# Designing a minibinder for a Gordonia DUF7832 protein

How does a small protein grip a surface rich in carboxylates? This site on a DUF7832 domain-containing protein from Gordonia mixes aspartates and glutamates with aromatic and aliphatic side chains, so a binder must accommodate charged and greasy neighbours together. All structures and binding effects here are model predictions, not experimental findings.

Target sequence: MTYDDAEWHTDSVIDLGLDESAGAIHIAAFMGWACRRGLVPADDHADAIADATSETDRPTGFVATHFVSQINVNNLTPRGNLFAEQCYDAYLRALPGTELMARYDNDYRVPDTWDTVEEIGALLDELYAEWESQGGRLAER

Starting binder, 75 residues: PSEDEIRQIMIKILNKIISILQKILPFVIKNNKGGSPILTIIIFILEPIIRFLQRILDYLEEGDPEALIPKKFRR

Predicted structure:
Amino acid sequence: MTYDDAEWHTDSVIDLGLDESAGAIHIAAFMGWACRRGLVPADDHADAIADATSETDRPTGFVATHFVSQINVNNLTPRGNLFAEQCYDAYLRALPGTELMARYDNDYRVPDTWDTVEEIGALLDELYAEWESQGGRLAER
Amino acid sequence: PSEDEIRQIMIKILNKIISILQKILPFVIKNNKGGSPILTIIIFILEPIIRFLQRILDYLEEGDPEALIPKKFRR
Repeated sequence: MTYDDAEWHTDSVIDLGLDESAGAIHIAAFMGWACRRGLVPADDHADAIADATSETDRPTGFVATHFVSQINVNNLTPRGNLFAEQCYDAYLRALPGTELMARYDNDYRVPDTWDTVEEIGALLDELYAEWESQGGRLAER
Repeated sequence: PSEDEIRQIMIKILNKIISILQKILPFVIKNNKGGSPILTIIIFILEPIIRFLQRILDYLEEGDPEALIPKKFRR
């Protein structure tokens, strides 16, 4: 299962006159957030979690290095996959309505910085909390 | 074994291979800060292999031949 891939956005970013890496910014924000929130398997991706915490490289370099600019079922914990399966489309639909995107016109034009990741991370925190309140958590009994 | 059982075995094997390659790739990238030609070639080969294997996995999971073709999004 592939939730997103920077290659799917290449034509759109080129048509906007942007560098190809612009198609990976929202992917980097999701994976950076997932690393910081324990939704990425630590045993398999310890270096990615460390880099997301230390903010190593630009976010698009980070996601290219560790995740091939994709979001796949192998990149997330079981809980991360439940969230992504149910909420990733809502994440993409919510991005254009954010104050960040109002400043930059769309999600492809936002800066490739960890400040962007943090701002988008606040949206993801809200979506995650709403998802949890609606019974999104795994059964633990 | 049925076709569904064979498909599930292939899915498990591909998941393991992709997981291993995704651990190797960051290690090679981080050890190539000096710009070694050999490590650069390995990175150049590994990234497309991982993407291709992921497309095969998506095809096996979804049963859709278009999973083998990169999607195009317009926003």

The binder meets the target with two helices and a C-terminal tail. Each candidate is compared with its parent, the best design so far. Substitutions are always in the binder.

## p.Pro26Ala/p.Lys71Leu

Q: Pro26 in helix 1 rests on target Thr65 and His66, and Lys71 in the tail on target Trp8. How do alanine and leucine fare?

A: The candidate underperforms in silico. It has no reliable predicted placement, and neither substitution can be singled out.

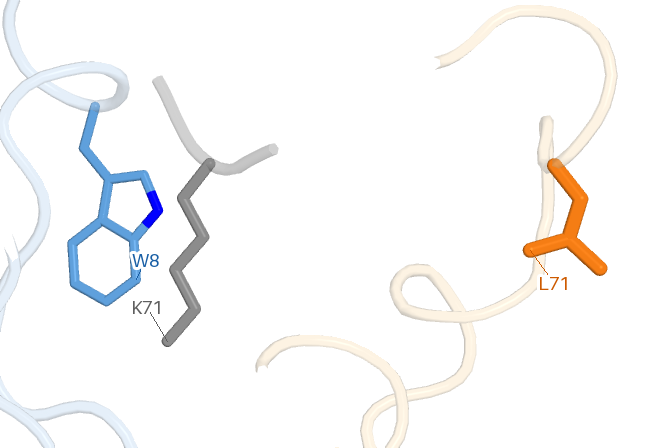
p.Lys71Leu near target Trp8, overlaid on the parent's pose, with the old side chain gray, the new one orange and target residues blue. In every panel, a dashed line is a polar contact in that particular model; the text counts only contacts that most of the models share.

## p.Leu25Ala/p.Arg75Gln

Q: Leu25 in helix 1 grazes target Ala64, Thr65 and Val68, while terminal Arg75 pairs with target Asp107 and leans on Tyr108. What if both shrink?

A: This pair underperforms in silico, with an uncertain binding mode. Both positions lose bulk, which may cost surface contact.

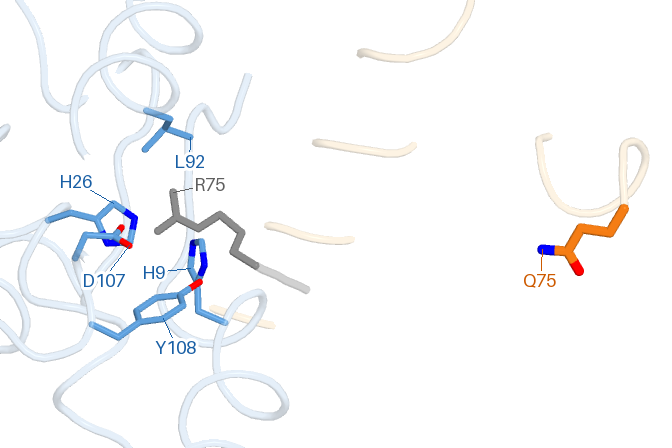
p.Arg75Gln near target Asp107 and Tyr108, overlaid on the parent's pose.

## p.Lys30Tyr/p.Pro70Ala

Q: Lys30 in helix 1 forms a salt bridge with target Asp51, and Pro70 in the tail brushes target Trp8. What do tyrosine and alanine bring?

A: In silico, the candidate underperforms and cannot be placed with confidence. Losing a charge pair or loosening the tail could each be responsible.

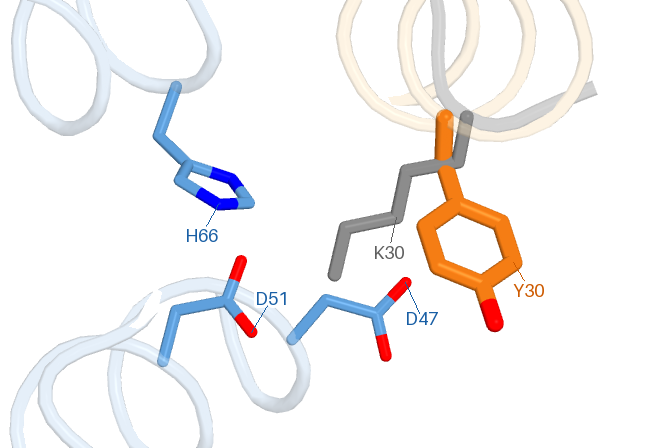
p.Lys30Tyr near target Asp47 and Asp51, overlaid on the parent's pose.

## p.Glu47Thr/p.Arg74Lys

Q: Glu47 in helix 2 skims target Val68, and Arg74 in the tail skims target Ser12. Do such marginal positions matter?

A: The candidate outperforms in silico and becomes the parent. Thr47 settles against Val68, while Lys74 stays peripheral. Threonine plausibly suits a valine neighbour better than a carboxylate does, though its effect is not isolated.

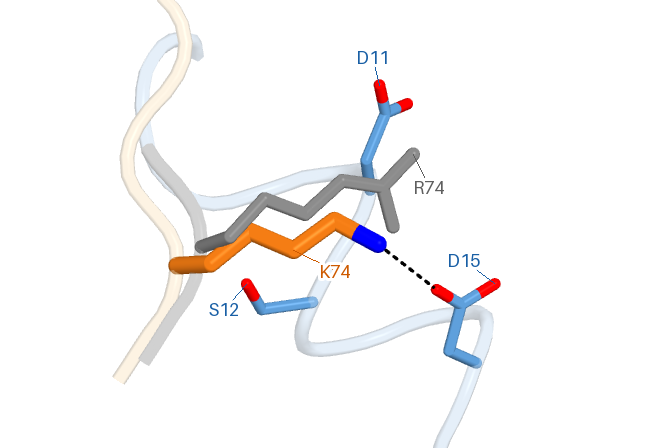
p.Arg74Lys near target Asp11, Ser12 and Asp15.

## p.Lys23Asp

Q: Lys23 in helix 1 lies against target Asp44 in a salt bridge. What does reversing its charge do?

A: Aspartate underperforms in silico, leaving the pose uncertain. Repulsion between neighbouring carboxylates is a likely cause.

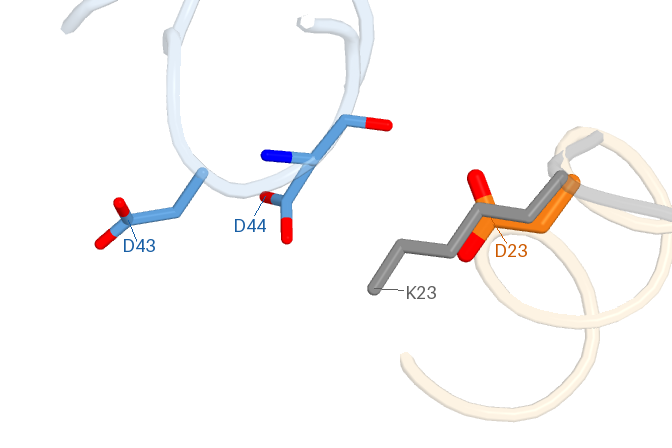
p.Lys23Asp near target Asp43 and Asp44.

## p.Arg51Leu

Q: Arg51 in helix 2 bridges to target Asp5 and Glu7, hydrogen-bonds to the Val68 backbone, and touches Val68 and Gln70. Can leucine stand in?

A: It underperforms in silico by a wide margin, and no dependable pose emerges. Leucine offers hydrocarbon but none of the charge or side-chain hydrogen bonding that this acidic spot appears to need.

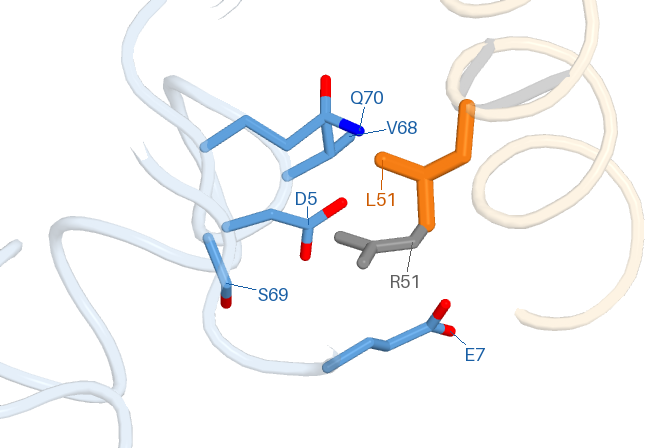
p.Arg51Leu near target Asp5, Glu7 and Val68, overlaid on the parent's pose.

## p.Ile18Thr/p.Ile50Val

Q: Ile18 in helix 1 lightly touches target Asn74, and Ile50 in helix 2 sits on target Val68. What follows from trimming both?

A: The result underperforms in silico, without a trustworthy placement. Lost hydrophobic bulk might affect either the interface or the binder's own fold.

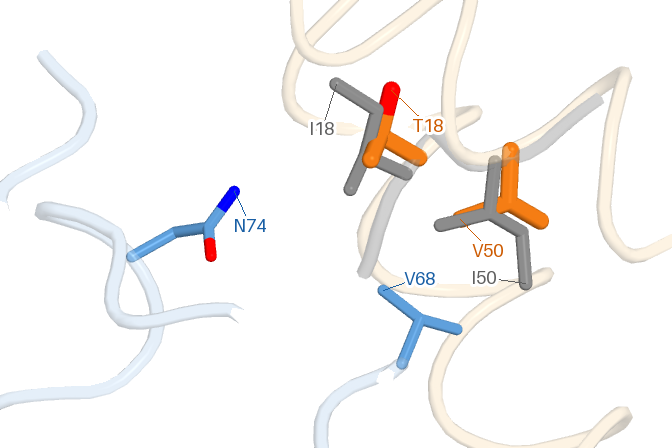
p.Ile18Thr/p.Ile50Val near target Asn74 and Val68, overlaid on the parent's pose.

## p.Ile18Thr/p.Lys30Asn

Q: What if threonine replaces Ile18, at the edge of target Asn74, while asparagine replaces Lys30, the partner of target Asp51?

A: This candidate also underperforms in silico, its pose unresolved. Asparagine cannot form the salt bridge, but both substitutions repeat features of earlier setbacks, so the cause stays open.

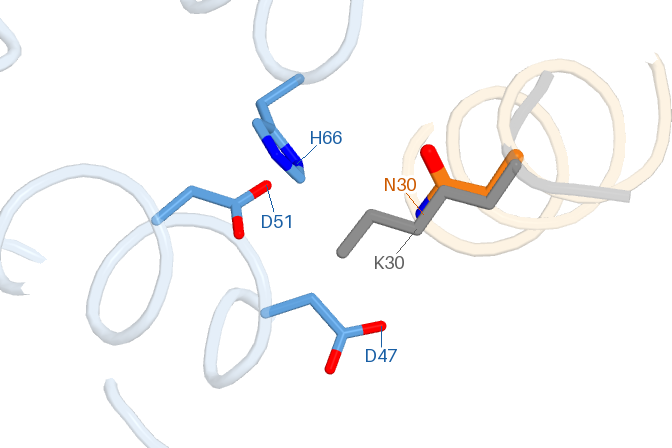
p.Lys30Asn near target Asp47, Asp51 and His66.

## p.Phe73Arg/p.Arg75Ile

Q: Phe73 touches target Trp8, His9 and Leu92, with backbone hydrogen bonds to Trp8 and Ser12. Arg75 meets target Asp107 and Tyr108. What if the tail's charge and hydrophobe trade places?

A: The new arrangement outperforms in silico and is carried forward. Arg73 keeps the packing and the Trp8 backbone bond, adding a salt bridge to target Asp89 and hydrogen bonds to Tyr3 and His9. Ile75 nestles among target His26, Leu95, Pro96, Asp107 and Tyr108, its backbone bonding to Tyr108. Filling this partly nonpolar patch may outweigh the lost Asp107 bridge and the packing of binder Lys72 on target Asp11.

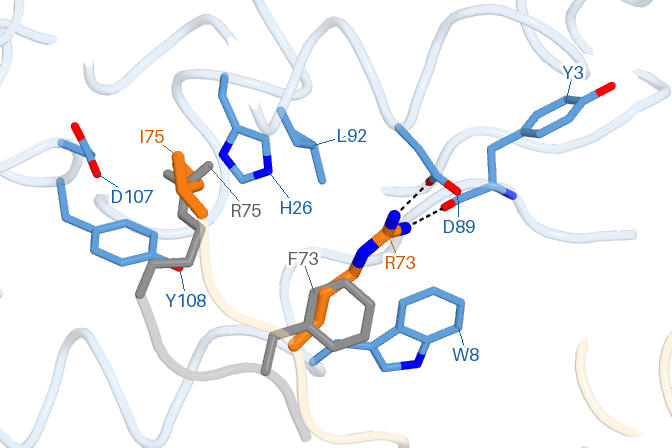
p.Phe73Arg/p.Arg75Ile among target Trp8, His26, Asp89 and Tyr108.

## p.Glu62Gln

Q: Glu62 in helix 2 has no lasting target contact. Does neutralizing it matter?

A: The candidate matches the parent in silico and is not kept. Gln62 just reaches target Met1, while binder Asn15 loses its hydrogen bond to target Asn74. Charge seems unimportant here.

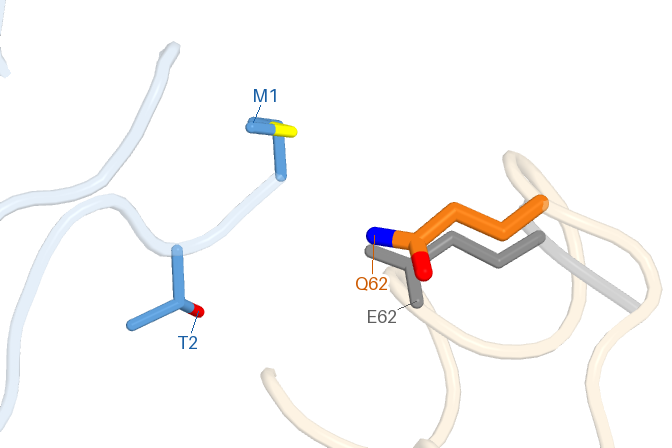
p.Glu62Gln near target Met1 and Thr2.

## p.Ile50Val/p.Gln54Thr

Q: In helix 2, Ile50 contacts target Val68, and Gln54 contacts target Gln70 and Asn72. How do shorter residues compare?

A: They perform about equally in silico, so the parent stays. Val50 still reaches Val68 and Thr54 hydrogen-bonds to Gln70, though binder Arg51 loses its Glu7 bridge and Gln70 contact. Valine's tolerance here casts suspicion on p.Ile18Thr in the earlier pairing.

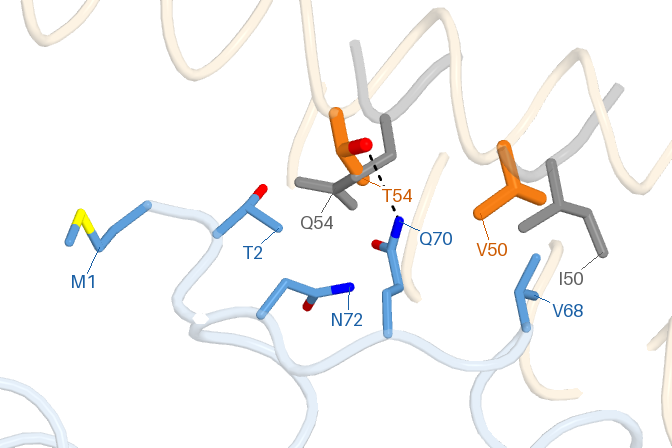
p.Ile50Val/p.Gln54Thr near target Val68, Gln70 and Asn72.

## p.Arg73Tyr/p.Ile75Arg

Q: Arg73 spans target Trp8 and Asp89, and Ile75 occupies the patch by target Leu95 and Pro96. What about an aromatic at 73 and arginine at 75?

A: That combination underperforms in silico. Tyr73 only grazes target Trp8 and Ser12, and Arg75 only Leu92. The tail seems to lose both footholds.

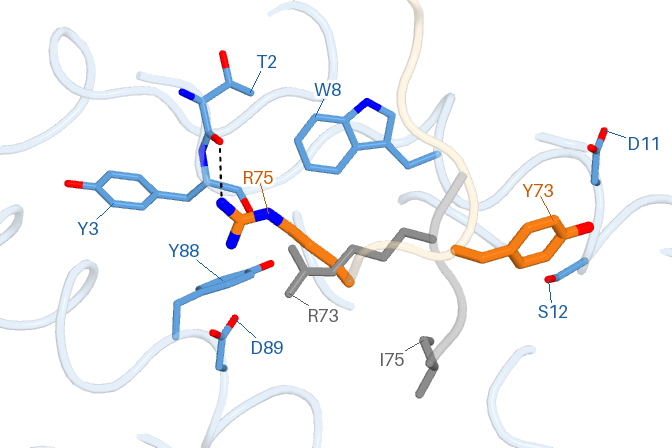
p.Arg73Tyr/p.Ile75Arg near target Trp8, Ser12 and Asp89, with the parent overlaid on the new pose.

## p.Lys71Tyr/p.Arg73Thr

Q: Lys71 and Arg73 both lie against target Trp8, and Arg73 also bonds to its backbone. How do tyrosine and threonine do?

A: Together they underperform in silico. Tyr71 finds no stable partner and Thr73 merely brushes target Ser12. Binder Lys72 loses its bridge to target Asp11 and Ile75 shifts, suggesting that releasing Trp8 unsettles the whole tail.

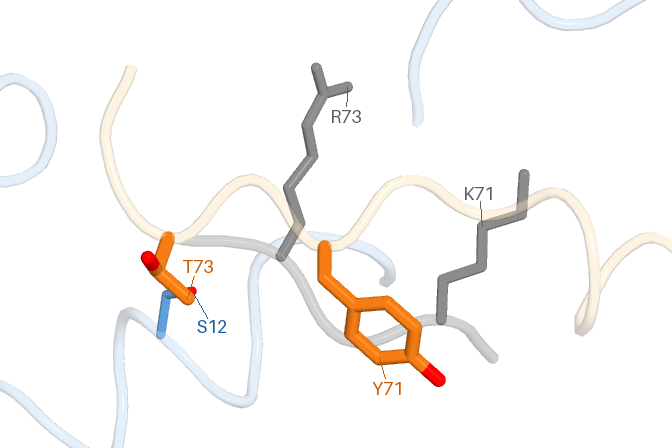
p.Lys71Tyr/p.Arg73Thr near target Ser12, with the parent overlaid on the new pose.

## p.Arg73Ile

Q: Arg73 combines contact with target Trp8, His9 and Leu92 with a bridge to Asp89. What does isoleucine alone do?

A: It ties with the parent in silico and is not adopted. Ile73 keeps the Trp8 backbone bond and lies against Trp8 and His9. The salt bridge thus looks dispensable, hinting that Ile75 drove the earlier gain.

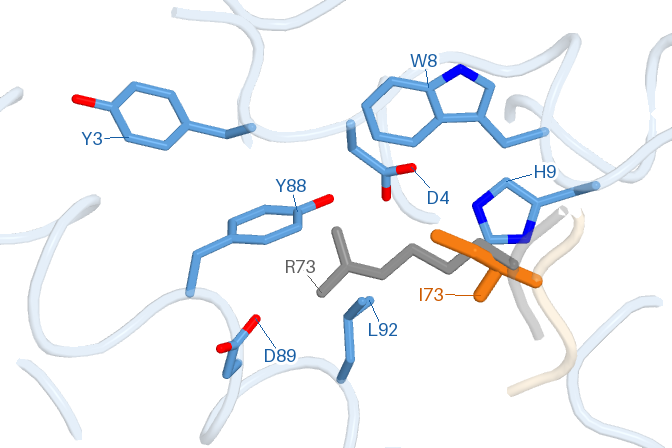
p.Arg73Ile near target Trp8, His9 and Asp89.

## p.Arg55Asn/p.Glu62Ile

Q: In helix 2, Arg55 pairs with target Glu7, while Glu62 has no steady partner. What do asparagine and isoleucine change?

A: The candidate underperforms in silico. Asn55 only skims target Gln70, and Ile62 finds no regular contact. The lost salt bridge is the likelier cause, although an exposed isoleucine could contribute.

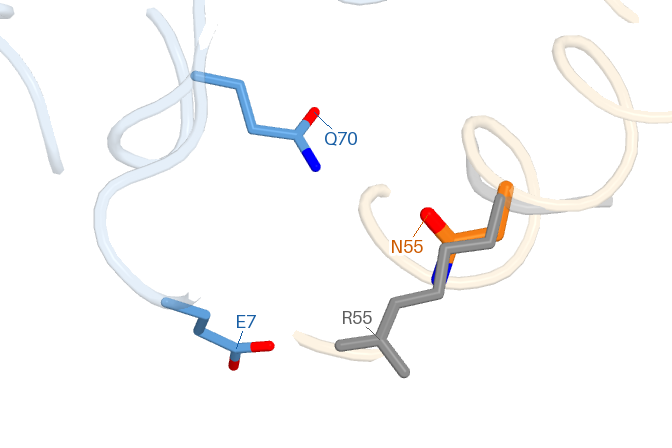
p.Arg55Asn near target Glu7 and Gln70.

## p.Arg51Ser/p.Ile75Arg

Q: Arg51 engages target Asp5, Glu7 and Val68, and Ile75 sits by target Leu95, Pro96 and Tyr108. What happens with serine and arginine?

A: The pair underperforms heavily in silico, with no credible pose. Two anchors probably go at once, and the severity echoes the earlier replacement of Arg51.

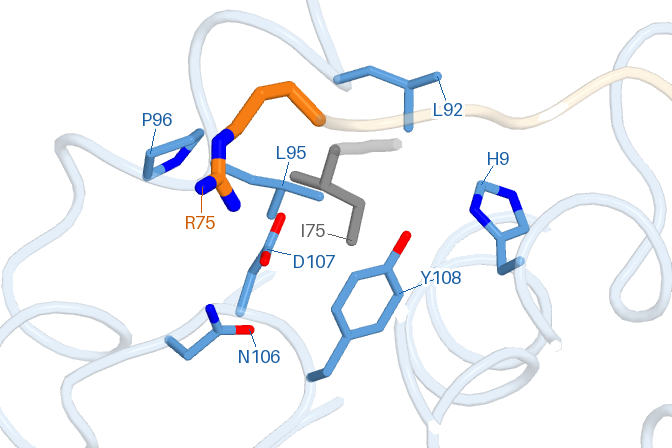
p.Ile75Arg near target Leu95, Pro96 and Tyr108.

## p.Pro26Arg

Q: Pro26, within helix 1, touches target Thr65 and His66. How does arginine compare?

A: It outperforms in silico by a large margin and becomes the parent. Arg26 lies on Thr65, binder Gln22 and Leu25 close onto target Val68, and Lys30 reaches Thr65. The Lys23 bridge to target Asp44 and the Arg51 bridge to Glu7 disappear. Arg26 shows no salt bridge, so the gain may come from a reseated helix and added positive charge near an acidic surface. Removing proline may help, but alanine here, alongside p.Lys71Leu, brought no gain.

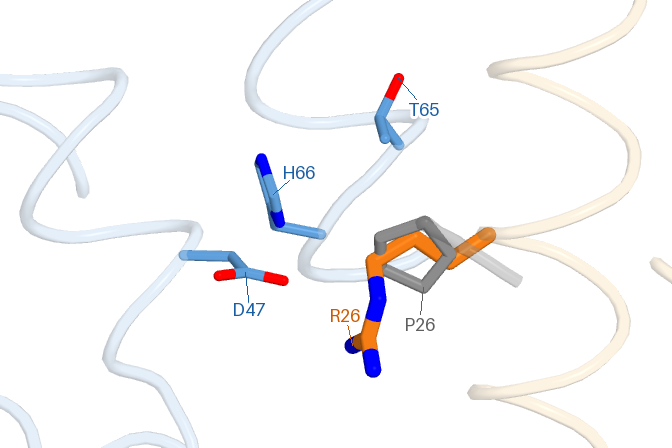
p.Pro26Arg near target Asp47, Thr65 and His66.

## p.Ile29Tyr/p.Glu66Ala

Q: Ile29 in helix 1 rests on target Thr65, and the loop residue Glu66 makes no persistent contact. What do tyrosine and alanine offer?

A: The candidate outperforms in silico and is kept. Tyr29 covers target Ala64 as well as Thr65, while Ala66 stays uninvolved. Broader coverage, less negative charge or both could explain it.

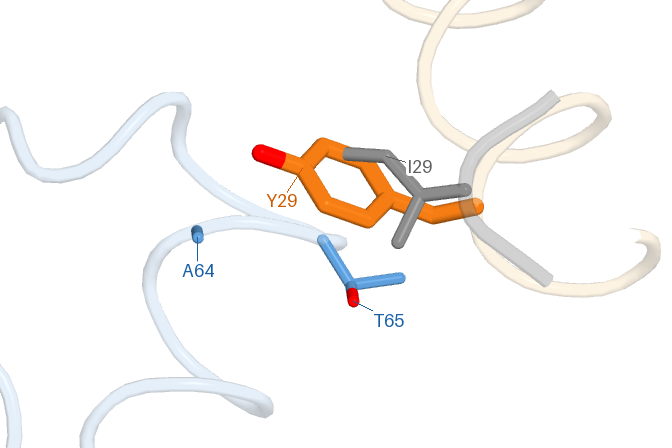
p.Ile29Tyr near target Ala64 and Thr65.

## The resulting design

The best design carries p.Pro26Arg/p.Ile29Tyr/p.Glu47Thr/p.Glu66Ala/p.Phe73Arg/p.Arg74Lys/p.Arg75Ile. It far outperforms the start in silico, with a confidently predicted interface.

Final sequence: PSEDEIRQIMIKILNKIISILQKILRFVYKNNKGGSPILTIIIFILTPIIRFLQRILDYLEEGDPAALIPKKRKI

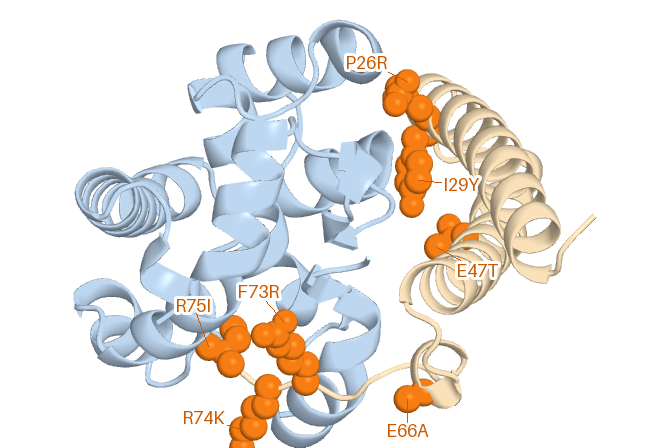
The final complex, with the target pale blue, the binder pale orange and side chains that differ from the start as orange spheres.

## What this target wants

On helix 2, the predictions favor arginine at 51 facing target Asp5, and probably at 55 facing Glu7. Isoleucine or valine at 50 covers target Val68, while binder Asp58 and Glu61 hydrogen-bond to the target's N-terminus.

On helix 1, they favor arginine at 26 and, less certainly, tyrosine at 29, along target Ala64 to His66. Binder Gln22 and Leu25 meet Val68, and Lys30 ends up paired with target Asp47.

In the tail, they favor isoleucine at 75 beside target Leu95 and Pro96, and a residue at 73, arginine or isoleucine, that covers target Trp8 and His9 while preserving the backbone bond.

The predictions argue most strongly against replacing Arg51, and also against aspartate at 23. Threonine at 18, losing Lys30 or Lys71, and returning arginine to 75 look unfavorable too, though these were tested only in pairs.